# Editing a minibinder against a bacterial MmeI-like protein

Our target is a bacterial MmeI-like DNA-methyltransferase domain-containing protein.

Target sequence: MEEEIHNDNQVKSKQRVTDHGEVFTAQREVNAMLDLVKQETERIDSRFLEPACGTGNFLVEILKRKLAVVEQRYAKSQIEYERYAILAISSIYGVDILQDNVQTCRDRLLGIFTHYYQKNYKSLKSDFLRSAEFILSKNILWGDALDLRTPDENADPIVFSEWSAVNGSMISPINGNQFPCN

Starting binder, 63 residues: MLLFVSKEQFEIMKKEAKKKGIEIIKGDFSLEEILKKYSDKGKDVLVESIDENGDYYYNVIIN

Modelled complex:
Amino acid sequence: MEEEIHNDNQVKSKQRVTDHGEVFTAQREVNAMLDLVKQETERIDSRFLEPACGTGNFLVEILKRKLAVVEQRYAKSQIEYERYAILAISSIYGVDILQDNVQTCRDRLLGIFTHYYQKNYKSLKSDFLRSAEFILSKNILWGDALDLRTPDENADPIVFSEWSAVNGSMISPINGNQFPCN
Amino acid sequence: MLLFVSKEQFEIMKKEAKKKGIEIIKGDFSLEEILKKYSDKGKDVLVESIDENGDYYYNVIIN
């Protein structure tokens, strides 16, 4: 089930254009770099970080593209779909300075993830969906994108997890530490 | 938007970046330094970084 995408601010107006990633491309000069980045959105495990991600307009588009590839390649096997869908969502990262935006982004991404799962299968595994939710709690983080620290007085370093497929459909952090950090 | 790519993919992208005049940066950069300098600056860049351990990172920044 798709979670609410109505958030209060300018992000909602950009959302009304629907395929934000496609609108993004149409609103800018086409260049070869954008084409190469588009190809990377079709690699299930390519790692994307959106600093100042807002409520996740770009990340939602990236996830949709990756899940479309997972569906195309693996939908005939629910076990393989689950394995690669987890890999897809585990490769997406975001940071935003507003906690409400972070939660909205997590909810939207989980909604898209759940929608693609329900579209393909009648028997939905709650543990699978809880795994995606956990990954999002570790990948979409509250923080200042310019220094990668929490915006409170503690200014704690933001910690990103690096995930790998260790047990087939279950994925674990490799080190449990952030991407390159100061 | 920041993308992490392999060396092989970076070399492919670097060829296209040179044709387009897109800046290619090499240096000893943390992720924080890359974001501060290149994020939200209206230019696309390719960054090759080496960390304290001598490991290379290859990033594409799209603005």
């Amino acid at each position: 089930m798709e979670e609410e995408i109505h958030n209060d601010n300018q992000v909602k107006s950009k959302q009304r254009v629907t395929d934000h990633g496609e609108v993004f491309t149409a609103q800018r000069e086409v260049n070869a770099m954008l084409d190469l980045v588009k190809q990377e959105t079709e690699r299930i495990d390519s790692r994307f970080l959106e600093p100042a991600c807002g409520t996740g307009n770009f990340l939602v588009e990236i996830l949709k593209r990756k899940l479309a590839v997972v569906e195309q390649r693996y939908a005939k096997s629910q076990i393989e779909y689950e394995r690669y869908a987890i890999l897809a969502i585990s490769s997406i990262y975001g940071v935003d300075i507003l906690q409400d935006n972070v939660q909205t982004c997590r909810d939207r991404l989980l909604g898209i993830f759940t929608h693609y799962y329900q579209k393909n299968y009648k028997s939905l595994k709650s543990d699978f969906l809880r795994s995606a939710e956990f990954i999002l709690s570790k990948n979409i983080l509250w923080g200042d994108a310019l220094d990668l620290r929490t915006p409170d007085e503690n200014a704690d370093p933001i910690v990103f997890s690096e995930w790998s497929a260790v047990n087939g459909s279950m994925i674990s952090p490799i080190n449990g530490n952030q991407f390159p950090c100061n | 938007m920041l993308l992490f790519v392999s060396k092989e993919q970076f070399e492919i992208m670097k060829k296209e970046a040179k044709k387009k005049g897109i800046e290619i940066i090499k240096g000893d950069f943390s992720l924080e330094e890359i974001l501060k300098k290149y994020s939200d600056k209206g230019k696309d860049v390719l960054v090759e970084s080496i960390d304290e351990n001598g490991d290379y990172y290859y990033n594409v920044i799209i603005n």

Every structure and binding outcome we discuss is computed by a model, not measured at the bench.

## 1. Candidate L46Y

When L46Y is introduced, the predicted complex with the target is much weaker. In our template, the best design so far, L46 sits on the binder's third strand and rests against the target's M33. With tyrosine there, the model cannot place the binder reliably, so we have no new contacts to read. A plausible inference is that a large ring with a polar tip fits poorly in a spot suited to leucine.

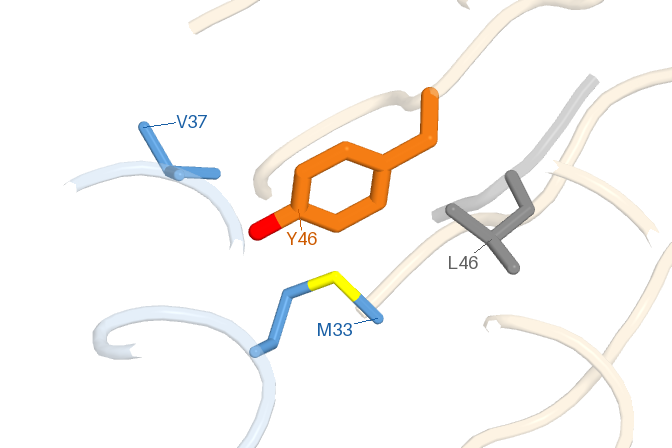
L46Y is laid onto the earlier design's pose near target M33 and V37, with the old side chain gray, the new one orange and target residues blue. Dashes in these pictures mark polar contacts in a single prediction; the text goes by what most predictions agree on, which may be fewer bonds.

## 2. Candidate L46I

The binder is changed by L46I, and what follows for predicted binding is impairment. Isoleucine still touches the target's M33, but the binder shifts position. These two residues are equal in size and differ in where they branch, so, with the tyrosine in mind, we can infer that shape matters here as well as hydrophobicity. We keep L46.

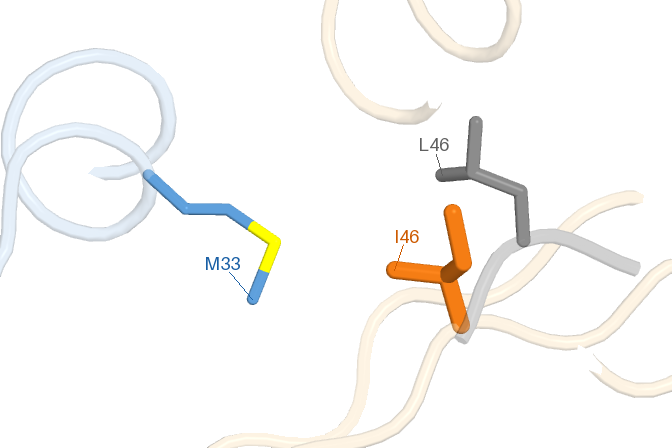
L46I is shown beside target M33.

## 3. Candidate L31A

In terms of predicted binding, L31A is a long step backward from the template. L31, on the binder's second helix, lies against the target's L49 and L148, and with alanine the model finds no dependable arrangement. Trimming the side chain to a methyl group probably empties part of this hydrophobic cluster, and it may loosen the binder's own core too.

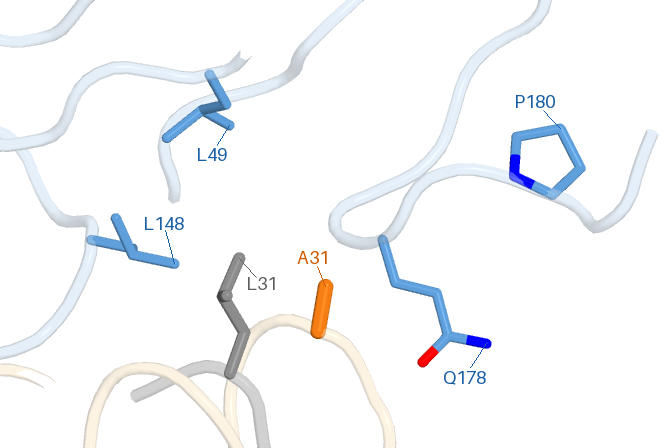
L31A is shown with target L49, L148, Q178 and P180.

## 4. Candidate L3N

The computed outcome of L3N for engagement of the target is a large improvement. L3, on the binder's first strand, touches the target's E40 and F48. Asparagine keeps those contacts and adds a hydrogen bond to the backbone of the target's R47. Elsewhere, binder L2 gains target P51, binder V5 gains target E40 and binder M13 gains target V37, while binder V60 loses target M33.

Notice that a polar residue has replaced a hydrophobic one of similar size. The amide probably suits a partly polar site, where it can satisfy a backbone group and help seat the strand. This candidate becomes the template.

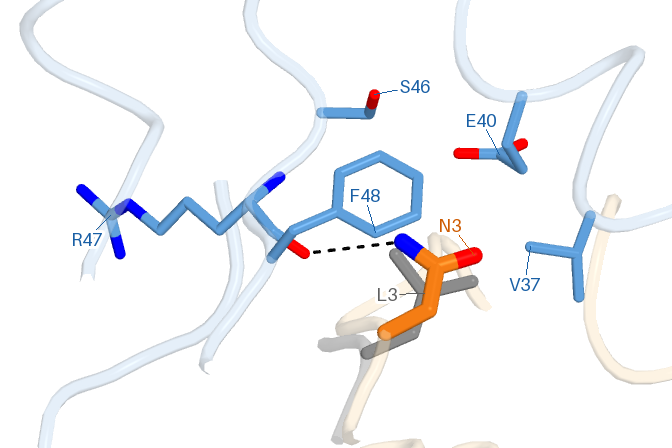
L3N is shown with target V37, E40, S46, R47 and F48.

## 5. Candidate S39Y

There is reason to expect that S39Y makes binding to the target stronger. S39, in a binder loop, only grazes the target's P51. Tyrosine lies against the target's P51 and A52, and it hydrogen-bonds to E50 and to the backbone of A52. Binder N3 also gains a hydrogen bond to target S46, although binder L31 loses target L49 and binder Y57 loses target P180.

The likely advantage is reach, with a ring to cover the proline and a hydroxyl for the polar groups nearby. We carry S39Y forward alongside L3N.

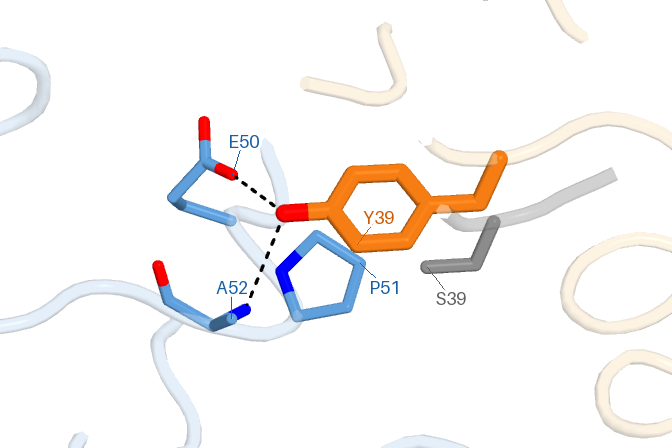
S39Y is shown with target E50, P51 and A52.

## 6. Candidate D44M

With D44M in place, the predicted complex is far weaker. In the template, the binder's loop residue D44 has no lasting contact with the target. Methionine reaches the target's L36, but the binder moves. Its F4 loses target C181, its M13 loses target L36, and its Y39 loses the hydrogen bond to target E50. The new hydrophobic contact seems to come at the expense of the existing arrangement.

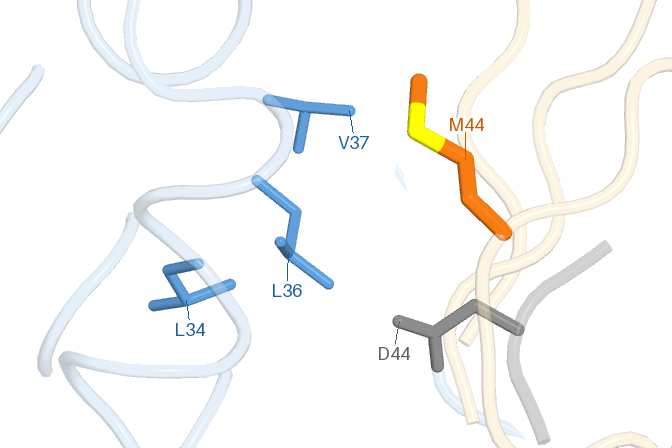
D44M is shown with target L34, L36 and V37.

## 7. Candidate E16T

We change the binder by E16T, and severe impairment of binding is predicted. E16, on the binder's first helix, leans on the target's L36. Threonine meets the target's M33 instead, the pose changes, and binder L2 comes away from target P51. Glutamate is long and comfortable in a helix, whereas threonine is short and branches next to the backbone. Either difference could explain the loss.

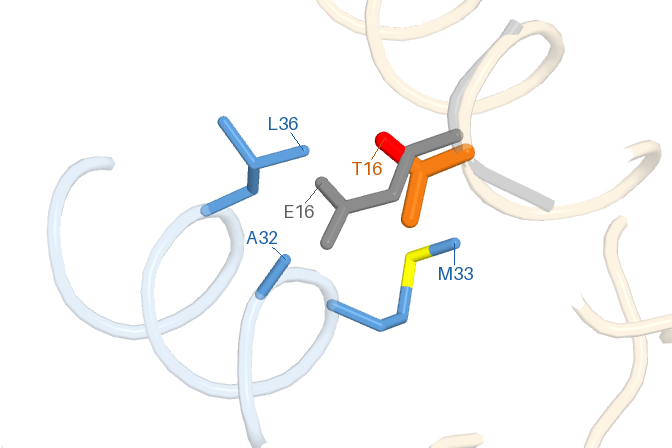
E16T is shown with target A32, M33 and L36, with the old binder laid onto the new pose.

## 8. Candidate D44A

For predicted binding, D44A falls far behind the template. Where aspartate has no regular partner, alanine touches the target's V30 and M33. Again the binder moves, with its K20 gaining target A32 and its F4 losing target C181.

A long and a short nonpolar replacement have now both displaced the binder, so bulk alone is an unlikely cause. Aspartate may shape the loop, or discourage it from settling elsewhere on the target's helix. D44 stays.

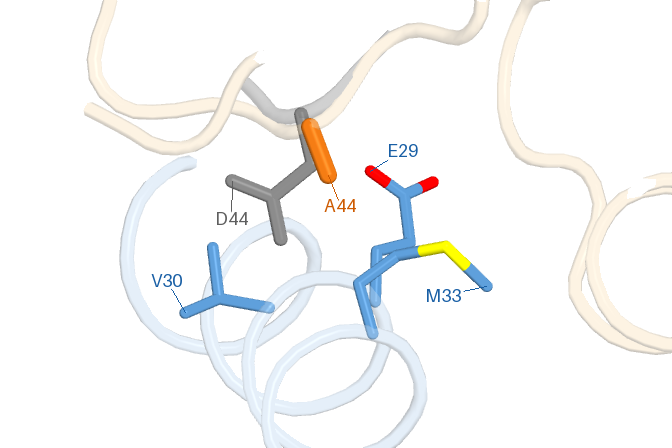
D44A is shown with target E29, V30 and M33, with the old binder laid onto the new pose.

## 9. Candidate M13Y

The modelled outcome of M13Y for engagement of the target is an improvement. M13, on the binder's first helix, rests on the target's L36. Tyrosine instead lies against the target's E40 and hydrogen-bonds to it. Glutamate offers a nonpolar stem and a charged tip, and tyrosine can complement both, which probably accounts for the gain. The template now carries L3N/S39Y/M13Y.

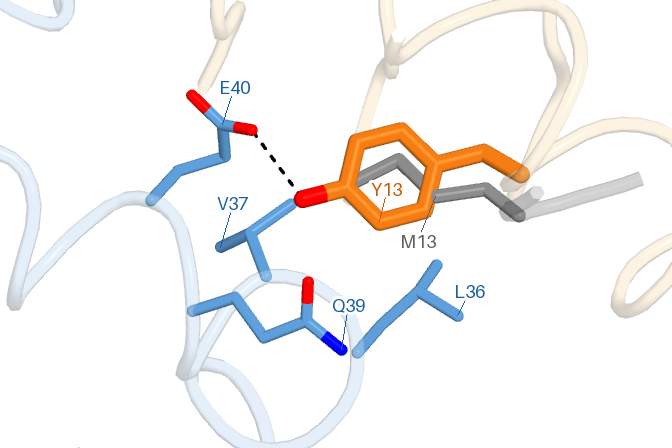
M13Y is shown with target L36, V37, Q39 and E40.

## 10. Candidate L2N

We can expect L2N to make binding to the target much weaker. L2, on the binder's first strand, pairs backbone to backbone with the target's L49 and sets its side chain against P51. With asparagine, the predicted placement becomes unreliable. The swap that helps at position 3 is costly right next door, perhaps because neighbors in a strand point opposite ways and this one needs nonpolar contact with the proline.

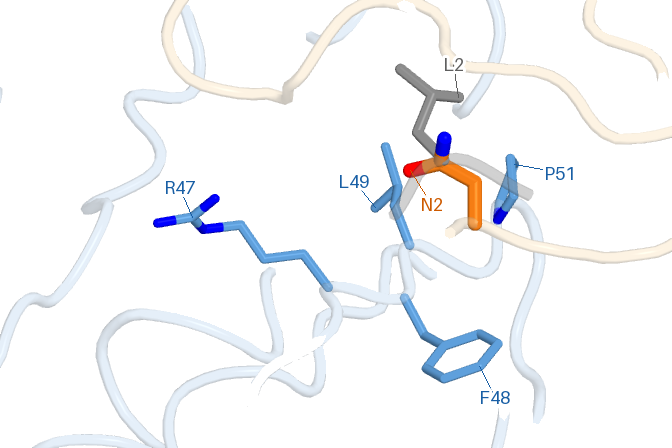
L2N is shown with target R47, F48, L49 and P51.

## 11. Candidate N63S

When N63S is introduced, the modelled complex is much weaker. N63, the binder's last residue, just brushes the target's M33 in the template, and serine holds no consistent contact. Binder Q9 gains target E40 and binder Y13 gains target V37. Meanwhile binder N3 loses target V37, and binder D44 and V60 lose target L36, which both touch in this template. The slight contact at position 63 itself does not explain so large a drop.

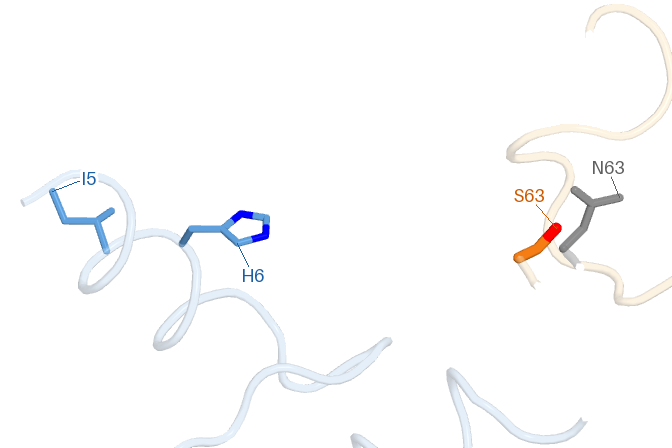
N63S is shown with target I5 and H6.

## 12. Candidate L35Y

The binder is changed by L35Y, and what follows is a heavy loss in predicted binding. L35, on the binder's second helix, sits against the target's P51 and L148. With tyrosine, the model cannot settle on a pose. Position 39 has room for a ring beside that same proline, but here leucine may already fill the available space.

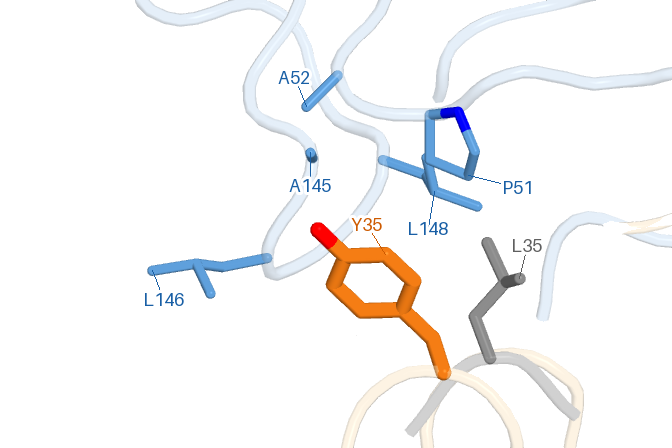
L35Y is shown with target P51, A52, A145, L146 and L148.

## 13. Candidate L2M

In terms of computed binding, L2M is a step backward from the template. Methionine preserves the backbone pairing with the target's L49 but gives up leucine's contact with P51, and binder N3 loses target V37. The penalty is milder than with asparagine. Together, the two edits suggest that nonpolar character helps at position 2 and that leucine's branched end fits the proline best.

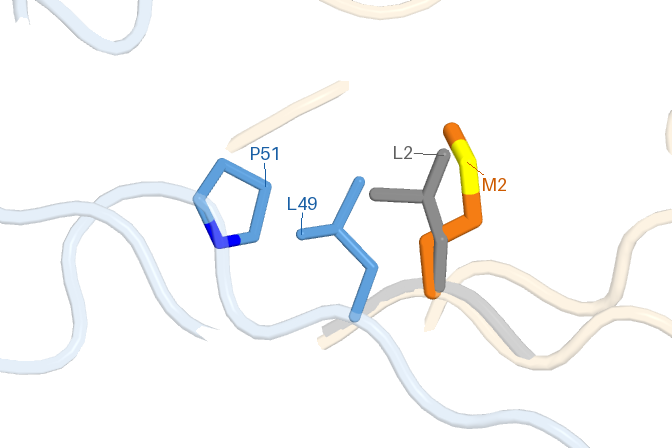
L2M is shown with target L49 and P51.

## 14. Candidate V60M

The predicted outcome of V60M for engagement of the target is a loss. V60, on the binder's fourth strand, touches the target's L36 and V37. Methionine keeps L36 and trades V37 for M33 and E40. Binder M1 exchanges target I62 for L59, and binder Y13 gains target L36 and Q39, while binder N3 loses target V37 and binder I22 loses target L36. The longer side chain reaches farther but appears to disturb the fit of its neighbors.

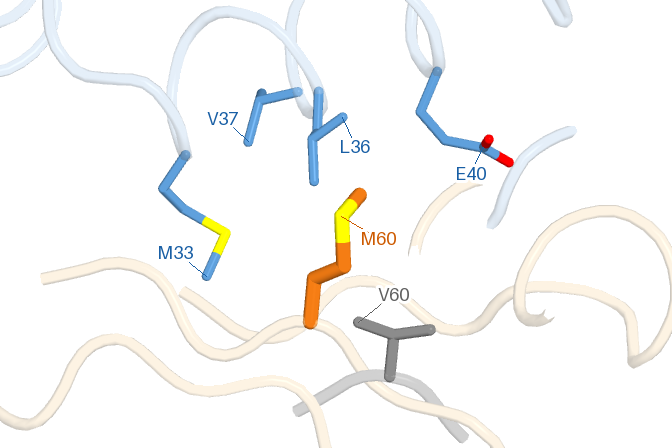
V60M is shown with target M33, L36, V37 and E40.

## 15. Candidate N3H

There is reason to expect that N3H makes binding to the target far weaker. Like asparagine, histidine touches the target's E40 and F48 and hydrogen-bonds to the backbone of R47. It adds a hydrogen bond to E40, but it loses V37 and touches S46 without bonding to it. Binder M1 also loses target E50, and binder D44 and V60 lose target L36. Since asparagine outperforms both leucine and histidine, we can infer that this site favors a compact polar group.

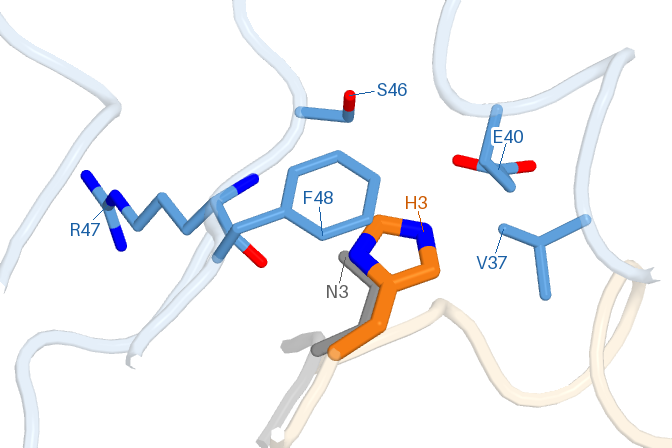
N3H is shown with target V37, E40, S46, R47 and F48.

## What the target wants from a binder

Our best design is L3N/S39Y/M13Y, which is predicted to bind far better than the start, with a confidently modelled interface.

Final sequence: MLNFVSKEQFEIYKKEAKKKGIEIIKGDFSLEEILKKYYDKGKDVLVESIDENGDYYYNVIIN

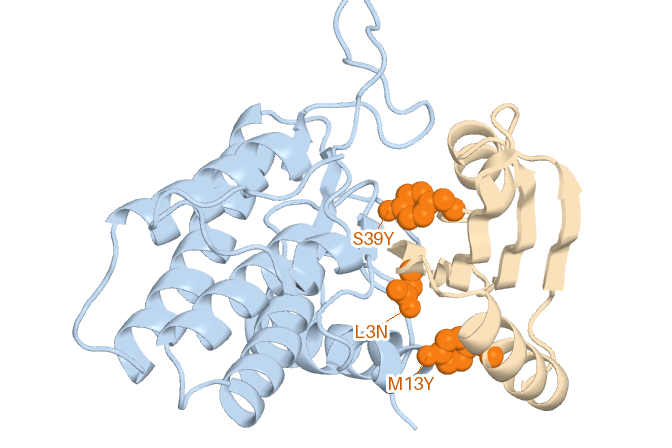
The whole final complex is shown with the target pale blue, the binder pale orange and the side chains that differ from the start as orange spheres.

The predictions favor a binder whose first strand pairs with the target, through backbone hydrogen bonds from binder L2 to target L49 and from binder F4 to target R47. Along that strand, binder M1 lies against target F48, F58 and I62. Position 2 prefers leucine against target P51, and position 3 prefers a small amide that bonds to target S46 and the R47 backbone.

On either side, the model favors tyrosine where a ring and a hydroxyl both find partners: binder Y13 at target E40, and binder Y39 at target E50, P51 and A52. The nonpolar patches appear to want closely fitted aliphatic side chains. Binder L31 and L35 cover target L148, while binder I22, V60 and I62 share the helix face formed by target M33, L36 and V37.

The predictions argue against tyrosine at binder positions 35 and 46, isoleucine at 46, alanine at 31, methionine at 2 or 60, asparagine at 2 and histidine at 3. They also favor keeping binder E16, D44 and N63, despite their modest direct contacts. Above all, they discourage chasing a new contact that pulls the rest of the binder out of place.